# Antibody mutations at the interface with a *Gracilibacillus* KTSC protein

The target was a KTSC domain-containing protein from *Gracilibacillus*, whose residues are written without a prefix: MMKTTTFNRQLWELNSFDSISYDKEKKLLCIYFFNGITLEFHSISEEIIFQFILETNKEGFIEERLKTTFPFHEVTCPSSVHLNM

The starting antibody Fv, with heavy (H:) and light (L:) chains each numbered sequentially, was: VH: DVQLQESGPSLVKPSQTLSLTCSVTGDPIRREVWSWIRKFPGNRLEYMGFVSYDGLTYYNPSLKSRISITRDTSKNQYYLDLNSVTTEDTATYYCANGPLAYWGQGTLVTVSA VL: DIVLTQSPATLSVTPGNSVSLSCRASQSISKYLHWYQQKSHESPRLLIKYASKLESGIPSRFSGSGSGTDFTLSINSVETEDFGMYFCQQGESSLYTFGGGTKLEIK

Co-folded model of the target and the binder:
Amino acid sequence: MMKTTTFNRQLWELNSFDSISYDKEKKLLCIYFFNGITLEFHSISEEIIFQFILETNKEGFIEERLKTTFPFHEVTCPSSVHLNM
Amino acid sequence: DVQLQESGPSLVKPSQTLSLTCSVTGDPIRREVWSWIRKFPGNRLEYMGFVSYDGLTYYNPSLKSRISITRDTSKNQYYLDLNSVTTEDTATYYCANGPLAYWGQGTLVTVSA
Amino acid sequence: DIVLTQSPATLSVTPGNSVSLSCRASQSISKYLHWYQQKSHESPRLLIKYASKLESGIPSRFSGSGSGTDFTLSINSVETEDFGMYFCQQGESSLYTFGGGTKLEIK
């Protein structure tokens, strides 16, 4: 089952994302970037999720540890925002 | 500002379960990761684990499944249960946010017969 | 587990003088080292994150340096409110660990 964690942006000093989802059984980590891109990382163990959640430099962890160690792909979610203003 | 406050008994007998509550005020816990830390006599600090808002948990392996961290989002509270305590669990217990930037005031729990 | 060794255990200083506190890691933790102050009967207060980044609201007389295994917290012109315990904490591993602390006391 996919579980979502949202971080306080200011406390973690996050510039590019503030929420992730993790499915333990699929070993799937999704990171939802503000620019509309989602990175889907595969083969992510719970140990890696715990390291990521505790990591104080999360954006560096993504670039230096996750992207370099685990298979991933980029998903662009269409933003179907209907502006009624 | 976020404020955290620990509450619970100050004295627990060996073999019982130590149960503490962290109440979060000032800003609701609709996000984040929430931690428990303890400080033993002699100033040794130990990170105990976390719970996320959505219920993902992590526990320090040294606590050997004796620990459970849960939350009640409707009460803006999260909880520590530590089973089968011994006198070695005597410590000041702190709740804190995920990056350990905000800490509660701490509560001394003495484990004694 | 990553062991953080703080030295000295106790540091006596006259207010107005400057001091440096050491934290050494058992393996490289890059820059993921954070410093806390804890005064008597208070909770820990975050001073420095990422080895050298001063937390908002912390006086500029505090500074941090280091990378890898050797880290230093410096206090320029110690004030009387600075006395207390100082802890380092690493955020590199899957388990946060803390140093044993340095007690800063009046000489």
């Amino acid at each position: 089952m996919m579980k979502t964690t949202t971080f306080n942006r200011q406390l973690w000093e996050l510039n590019s994302f503030d929420s992730i989802s993790y499915d333990k059984e699929k070993k799937l980590l999704c990171i939802y970037f503000f620019n509309g891109i989602t990175l889907e990382f595969h083969s992510i163990s719970e140990e890696i999720i715990f390291q990521f959640i505790l990591e104080t430099n999360k954006e560096g962890f993504i670039e230096e540890r996750l992207k370099t160690t685990f298979p991933f792909h980029e998903v662009t979610c269409p933003s179907s925002v209907h502006l009624n203003m | 500002d976020v404020q955290l406050q620990e509450s619970g008994p100050s004295l627990v007998k060996p073999s019982q379960t130590l149960s503490l509550t962290c109440s979060v005020t000032g800003d609701p816990i609709r996000r984040e990761v929430w931690s428990w830390i303890r400080k033993f006599p002699g100033n040794r600090l130990e990170y105990m684990g976390f719970v996320s808002y959505d219920g993902l948990t992590y526990y320090n392996p040294s606590l050997k499944s004796r620990i459970s961290i849960t939350r009640d989002t409707s009460k803006n509270q999260y909880y520590l249960d530590l089973n089968s305590v011994t006198t070695e669990d005597t410590a000041t217990y702190y709740c804190a946010n995920g990056p350990l930037a905000y800490w509660g005031q701490g509560t001394l729990v003495t484990v004694s017969a | 587990d990553i062991v953080l060794t703080q030295s000295p255990a106790t540091l006596s200083v006259t207010p107005g003088n400057s001091v440096s506190l050491s934290c050494r890691a058992s393996q490289s933790i890059s820059k993921y080292l954070h410093w806390y102050q804890q005064k008597s009967h208070e909770s820990p207060r975050l001073l420095i994150k990422y080895a050298s980044k001063l937390e908002s609201g912390i006086p500029s007389r505090f500074s941090g340096s280091g990378s890898g295994t050797d880290f230093t917290l410096s206090i320029n012109s110690v004030e009387t409110e600075d006395f207390g315990m100082y802890f380092c904490q690493q955020g590199e591993s899957s388990l946060y660990t803390f140093g044993g602390g340095t007690k800063l006391e009046i000489k």

All structures and binding outcomes here came from computational prediction, and none was measured experimentally.

## The light-chain edge and the heavy-chain loops

The first round combined L:Y32->F in CDR-L1 with L:L95->F in CDR-L3. L:Y32 had packed against and hydrogen-bonded to N57, while L:L95 only grazed L54. The variant was predicted to keep roughly the affinity of the starting design, which remained the current lead. L:F32 still lay against N57 and L:F95 stayed peripheral, so the lost hydrogen bond seemed dispensable.

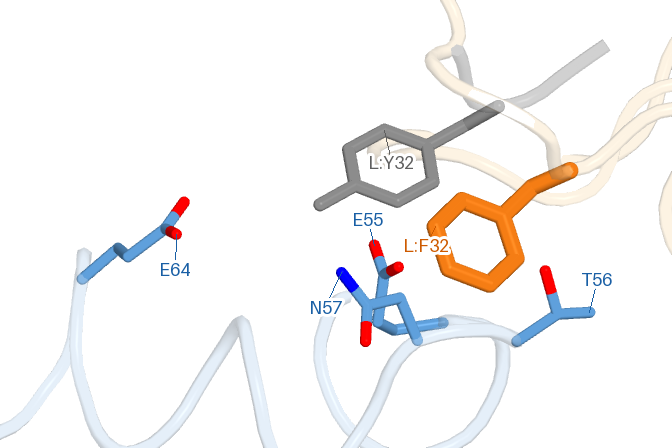
L:Y32->F near target E55, T56 and N57, with the old side chain gray, the new one orange and the target blue. In every panel, a dashed line is a polar contact in that particular model; some don't hold up in repeat predictions, and the text doesn't count them.

Round 2 paired H:E32->D in CDR-H1 with H:T57->I in CDR-H2. H:E32 had formed a main-chain hydrogen bond with T6 and another bond to W12, whereas H:T57 merely brushed F50. With these mutations, the binder was expected to bind far more avidly, and it became the current lead. H:D32 kept both bonds, packed against F7, N8 and W12, and hydrogen-bonded to the N8 backbone; H:I57 remained marginal. The shorter carboxylate probably fitted this loop more closely, although neither mutation was tested alone.

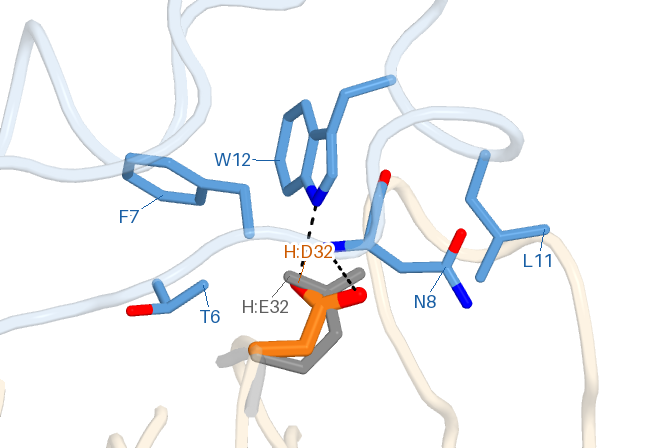
H:E32->D near target T6, F7, N8 and W12.

Round 3 introduced H:L56->R in CDR-H2 and L:G91->E in CDR-L3. H:L56 had rested against K3, and L:G91 shared a main-chain hydrogen bond with T56. The modelled complex was much weaker, and the pair was discarded. No reliable binding geometry emerged. Arginine may have repelled K3, or glutamate may have crowded a close backbone contact.

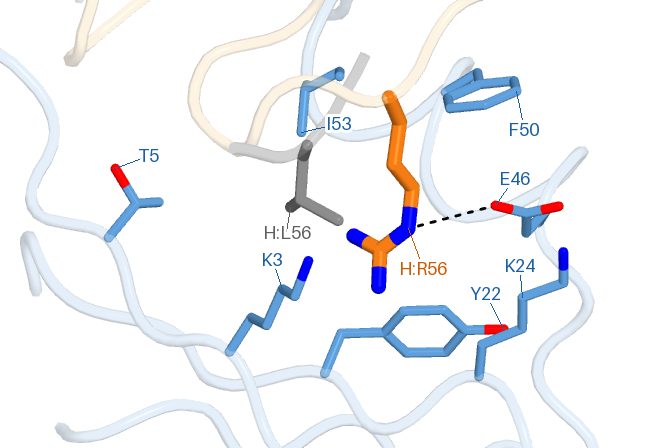
H:L56->R near target K3, F50 and I53.

Round 4 changed H:D32->Y and, in CDR-H2, H:Y58->F. The aspartate had engaged T6, F7, N8 and W12, and the tyrosine lay on F50 and L54. Predicted binding weakened sharply, and both were dropped. The model could not place this variant with confidence. A ring in place of the compact aspartate was the likelier cause, but the missing hydroxyl of H:Y58 could not be excluded.

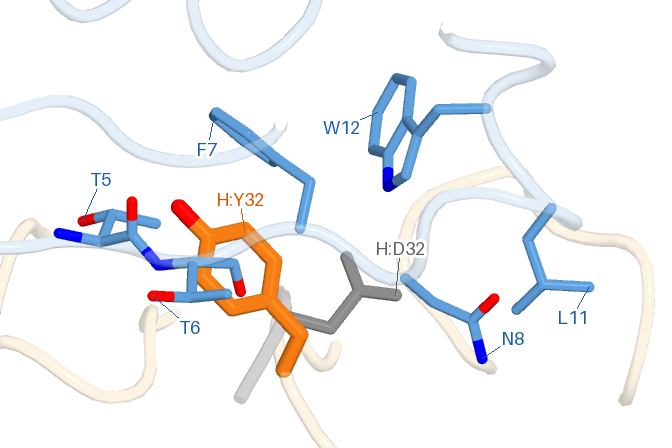
H:D32->Y, laid onto the earlier design's pose, near target T6, F7, N8 and W12.

## Around target T5, L11 and E55

Round 5 examined H:S52->H in CDR-H2, where serine lightly touched T5, and H:Y102->L in CDR-H3, where tyrosine packed on L11. The computed result was a loss relative to the current lead, which was retained. H:H52 pressed against T5 and I53, H:L102 still met L11, and H:R31 lost contact with N8. Histidine may have been too bulky, or leucine a poorer cover for L11.

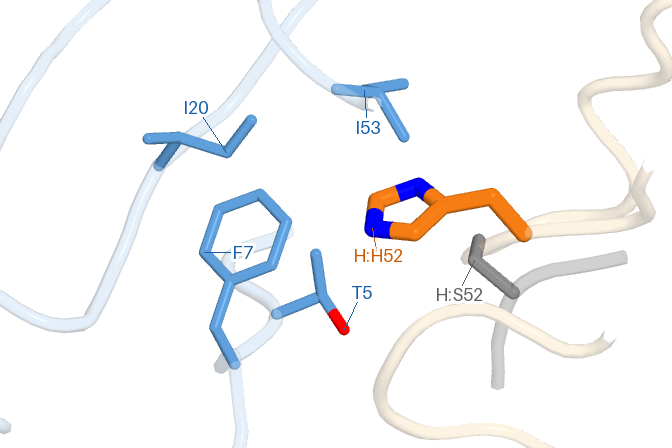
H:S52->H near target T5, F7 and I53.

Round 6 tested L:Y32->R alone, replacing the side chain bonded to N57. The variant was predicted to have about the same affinity and was not adopted. Arginine formed a salt bridge with E55 but approached the positively charged R65, so attraction and repulsion may have cancelled. As with phenylalanine, the bond to N57 appeared unnecessary.

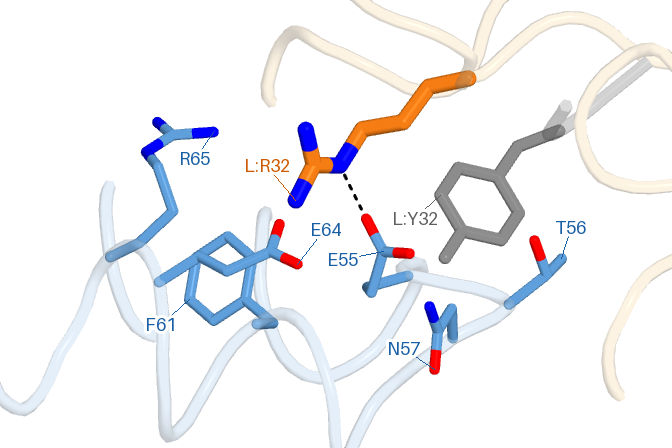
L:Y32->R near target E55, N57 and R65.

Round 7 combined L:Y50->Q in CDR-L2 with L:E92->G in CDR-L3. L:Y50 had packed on T56 and bonded to its backbone, while L:E92 sat near the like-charged E55. The binder was expected to bind much as before, leaving the current lead unchanged. Glutamine kept the packing without the bond, glycine made no lasting contact, and H:V33 lost F7 and W12. Relief of repulsion may have offset these losses.

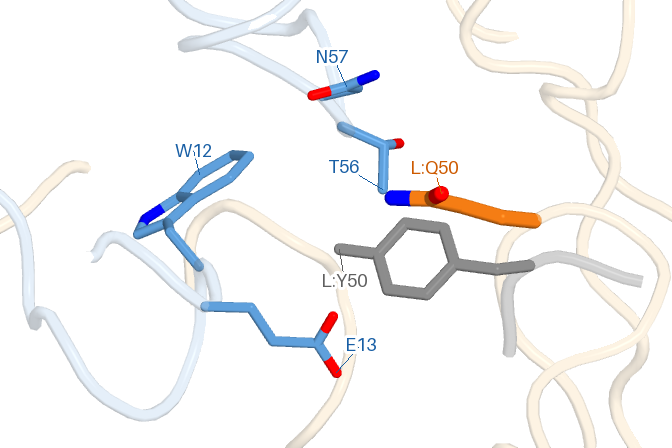
L:Y50->Q near target W12, E13 and T56.

## CDR-H2 and the target's N-terminal strand

Round 8 introduced H:D54->S, at an aspartate that lay against K3 and T4 and bonded to the T4 backbone. The modelled complex was tighter, and the variant became the current lead. Serine preserved the packing and hydrogen-bonded to T5 instead; elsewhere, L:Y50 gained a bond to the W12 backbone and H:V33 left I53. A small, neutral hydroxyl probably suited this threonine-rich strand because it costs less to desolvate than a carboxylate.

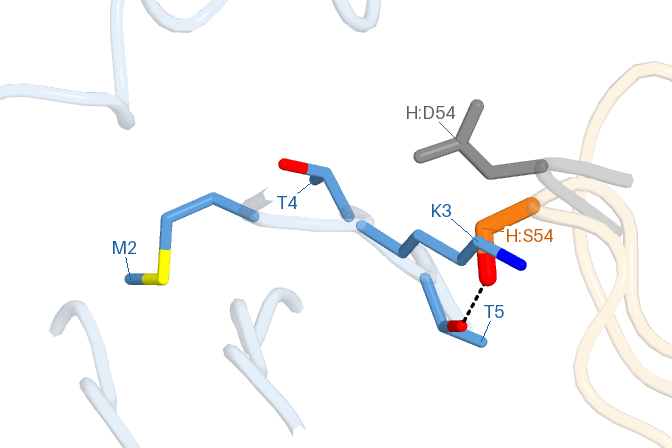
H:D54->S near target K3, T4 and T5.

Round 9 made the mutation H:L56->I, where leucine now rested on I53. Predicted binding held about steady, and leucine was kept. Isoleucine reached K3 and F50 as well as I53, but the light chain lost some contact with W12 and E13. Either aliphatic side chain seemed adequate beside the helix.

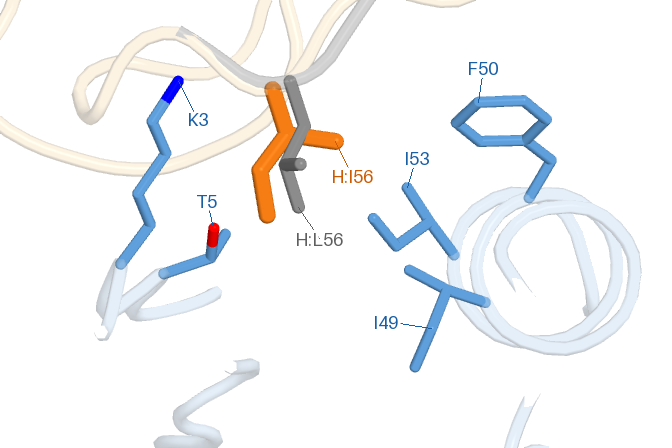
H:L56->I near target K3, F50 and I53.

## CDR-H3 and CDR-L3

Round 10 examined H:P99->N in CDR-H3, where proline had packed against L11 and W12. The computed result was a large loss, and the mutation was rejected. Asparagine bonded to the L11 backbone and still touched W12, but H:A101 lost L11 and H:V33 lost W12. The new bond apparently could not replace a rigid, nonpolar ring on this hydrophobic patch.

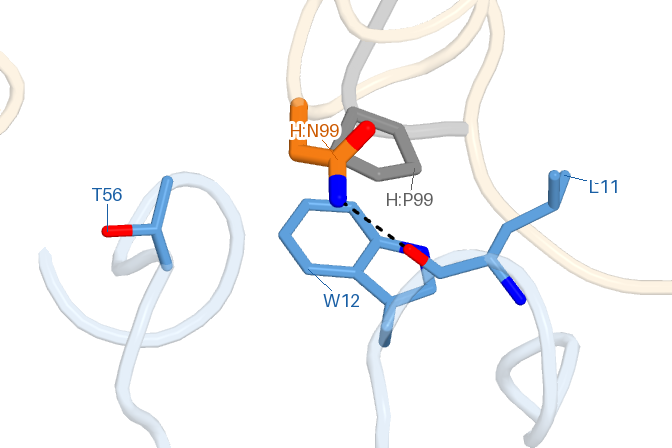
H:P99->N near target L11 and W12.

Round 11 tested L:S94->V in CDR-L3, at a serine lying against Q51. The variant was predicted to lose much of its affinity and was set aside. It had no dependable docked structure, so contacts offered no explanation. The site may need a small side chain beside the helix.

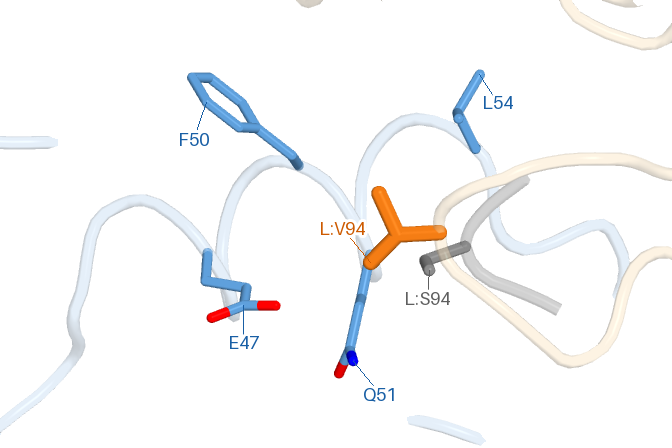
L:S94->V near target F50, Q51 and L54.

Round 12 paired H:A101->Q with L:Y96->L. The alanine had packed on L11, and the tyrosine both covered L54 and bonded to its backbone. The binder was expected to bind far less avidly, and neither mutation was kept. Each new residue only grazed its former partner, and light-chain contacts with W12 and E13 diminished. Loosening at both hydrophobic patches was the probable cause, though their shares could not be separated.

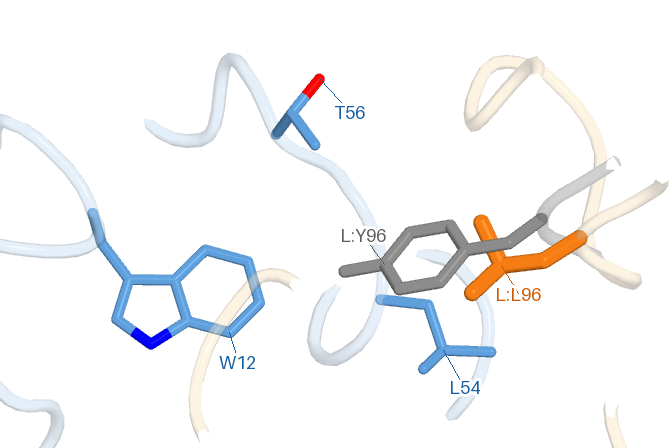
L:Y96->L near target W12, L54 and T56.

Round 13 combined H:P99->N with H:S52->T. Proline had covered L11 and W12, and the CDR-H2 serine now hydrogen-bonded to T5. The modelled complex was much weaker, so the current lead stood. Threonine packed on T5 and I53 without that bond. Asparagine bonded to the L11 backbone and touched both L11 and W12, yet H:A101 again lost L11. Removing proline had been costly alone, so threonine's effect remained unclear.

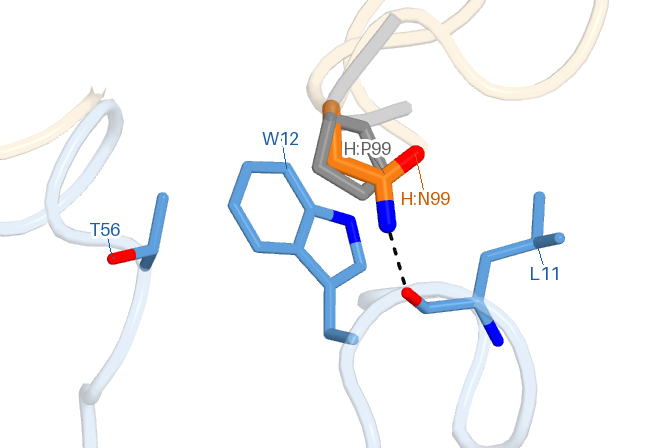
H:P99->N near target L11, W12 and T56.

Round 14 introduced L:S93->T at a CDR-L3 position with no persistent target contact. Predicted binding weakened, and serine was retained. Threonine just reached L54, while L:G91 lost a hydrogen bond to T56 and L:Y50 its bond to the W12 backbone. The added branch may have shifted the loop.

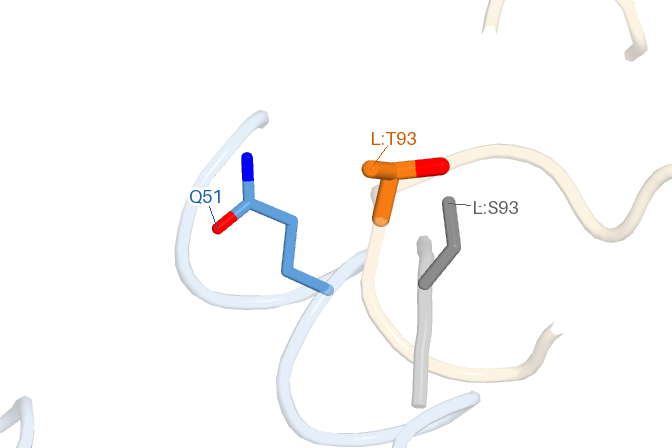
L:S93->T near target Q51.

## The contacts with N8, Q51 and E13

Round 15 examined H:D32->F together with L:S94->D. H:D32 had bonded to T6, N8 and W12, and L:S94 lay against Q51. The computed result was a large loss, and both were discarded. No credible pose was found. Either could have been responsible, since an aromatic at H:32 and a larger residue at L:94 had each appeared in variants that fared poorly.

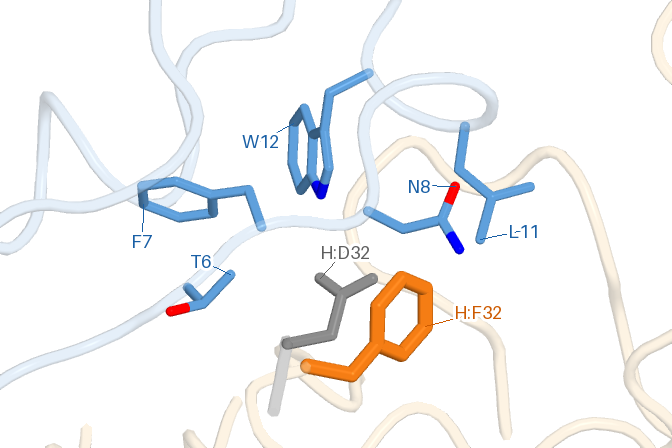
H:D32->F near target T6, F7, N8 and W12.

Round 16 tested L:K49->S, at a framework lysine that packed against E13 and formed a salt bridge with it. The variant was predicted to lose affinity heavily and was not carried forward. Its position on the target became uncertain. Serine lacked both the reach and the charge to engage E13, and the nearby L:K53 apparently could not compensate.

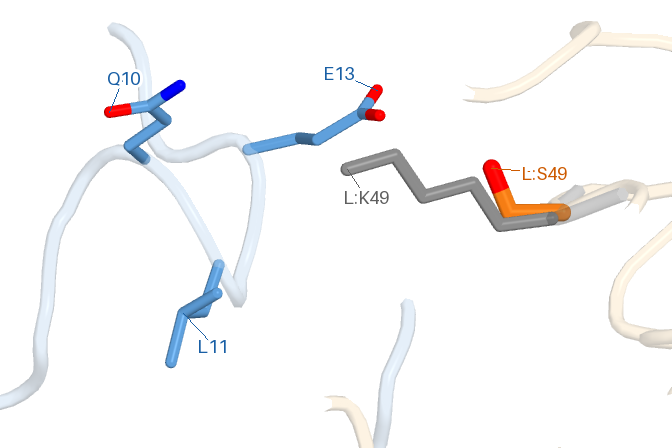
L:K49->S, laid onto the earlier design's pose, near target Q10, L11 and E13.

## What the target favored

The best design came from round 8 and carried H:E32->D, H:T57->I and H:D54->S. It was predicted to bind far more strongly than the starting design, with a confidently modelled interface.

Its sequence was: VH: DVQLQESGPSLVKPSQTLSLTCSVTGDPIRRDVWSWIRKFPGNRLEYMGFVSYSGLIYYNPSLKSRISITRDTSKNQYYLDLNSVTTEDTATYYCANGPLAYWGQGTLVTVSA VL: DIVLTQSPATLSVTPGNSVSLSCRASQSISKYLHWYQQKSHESPRLLIKYASKLESGIPSRFSGSGSGTDFTLSINSVETEDFGMYFCQQGESSLYTFGGGTKLEIK

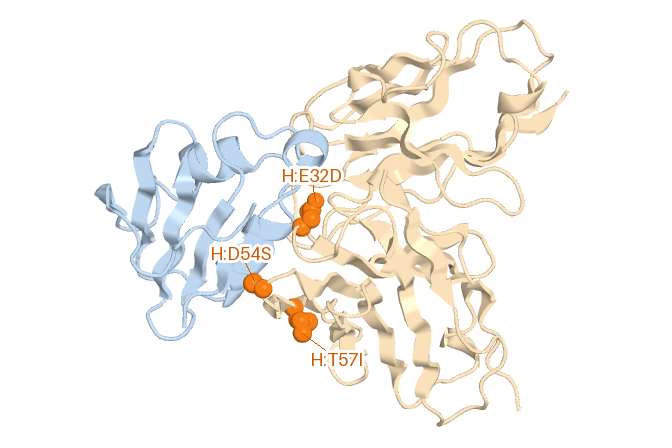
The whole final complex, with the target pale blue, the binder pale orange and side chains differing from the start as orange spheres.

The predictions favored compact polar residues along the target's N-terminal strand and the following loop: aspartate at H:32 for T6, N8 and W12, and serine at H:54 and probably H:52 for T5. L11 and W12 called for proline at H:99, supported by H:V33, H:A101 and H:Y102. The helix bearing F50, I53 and L54 was covered by the aromatics H:F50, H:Y58 and L:Y96, with leucine or isoleucine at H:56. E13 favored a long, positive side chain at L:49, and CDR-L3 fared best with L:G91, L:S93 and L:S94 left small.

The edge near E55 and N57 tolerated change without predicted gain. The predictions argued against asparagine at H:99, branching at L:93 or L:94, and removal of the lysine at L:49. Less certainly, because they were tested only in pairs, they also disfavored aromatics at H:32, added charge at H:56 or L:91, and loss of the tyrosine at L:96.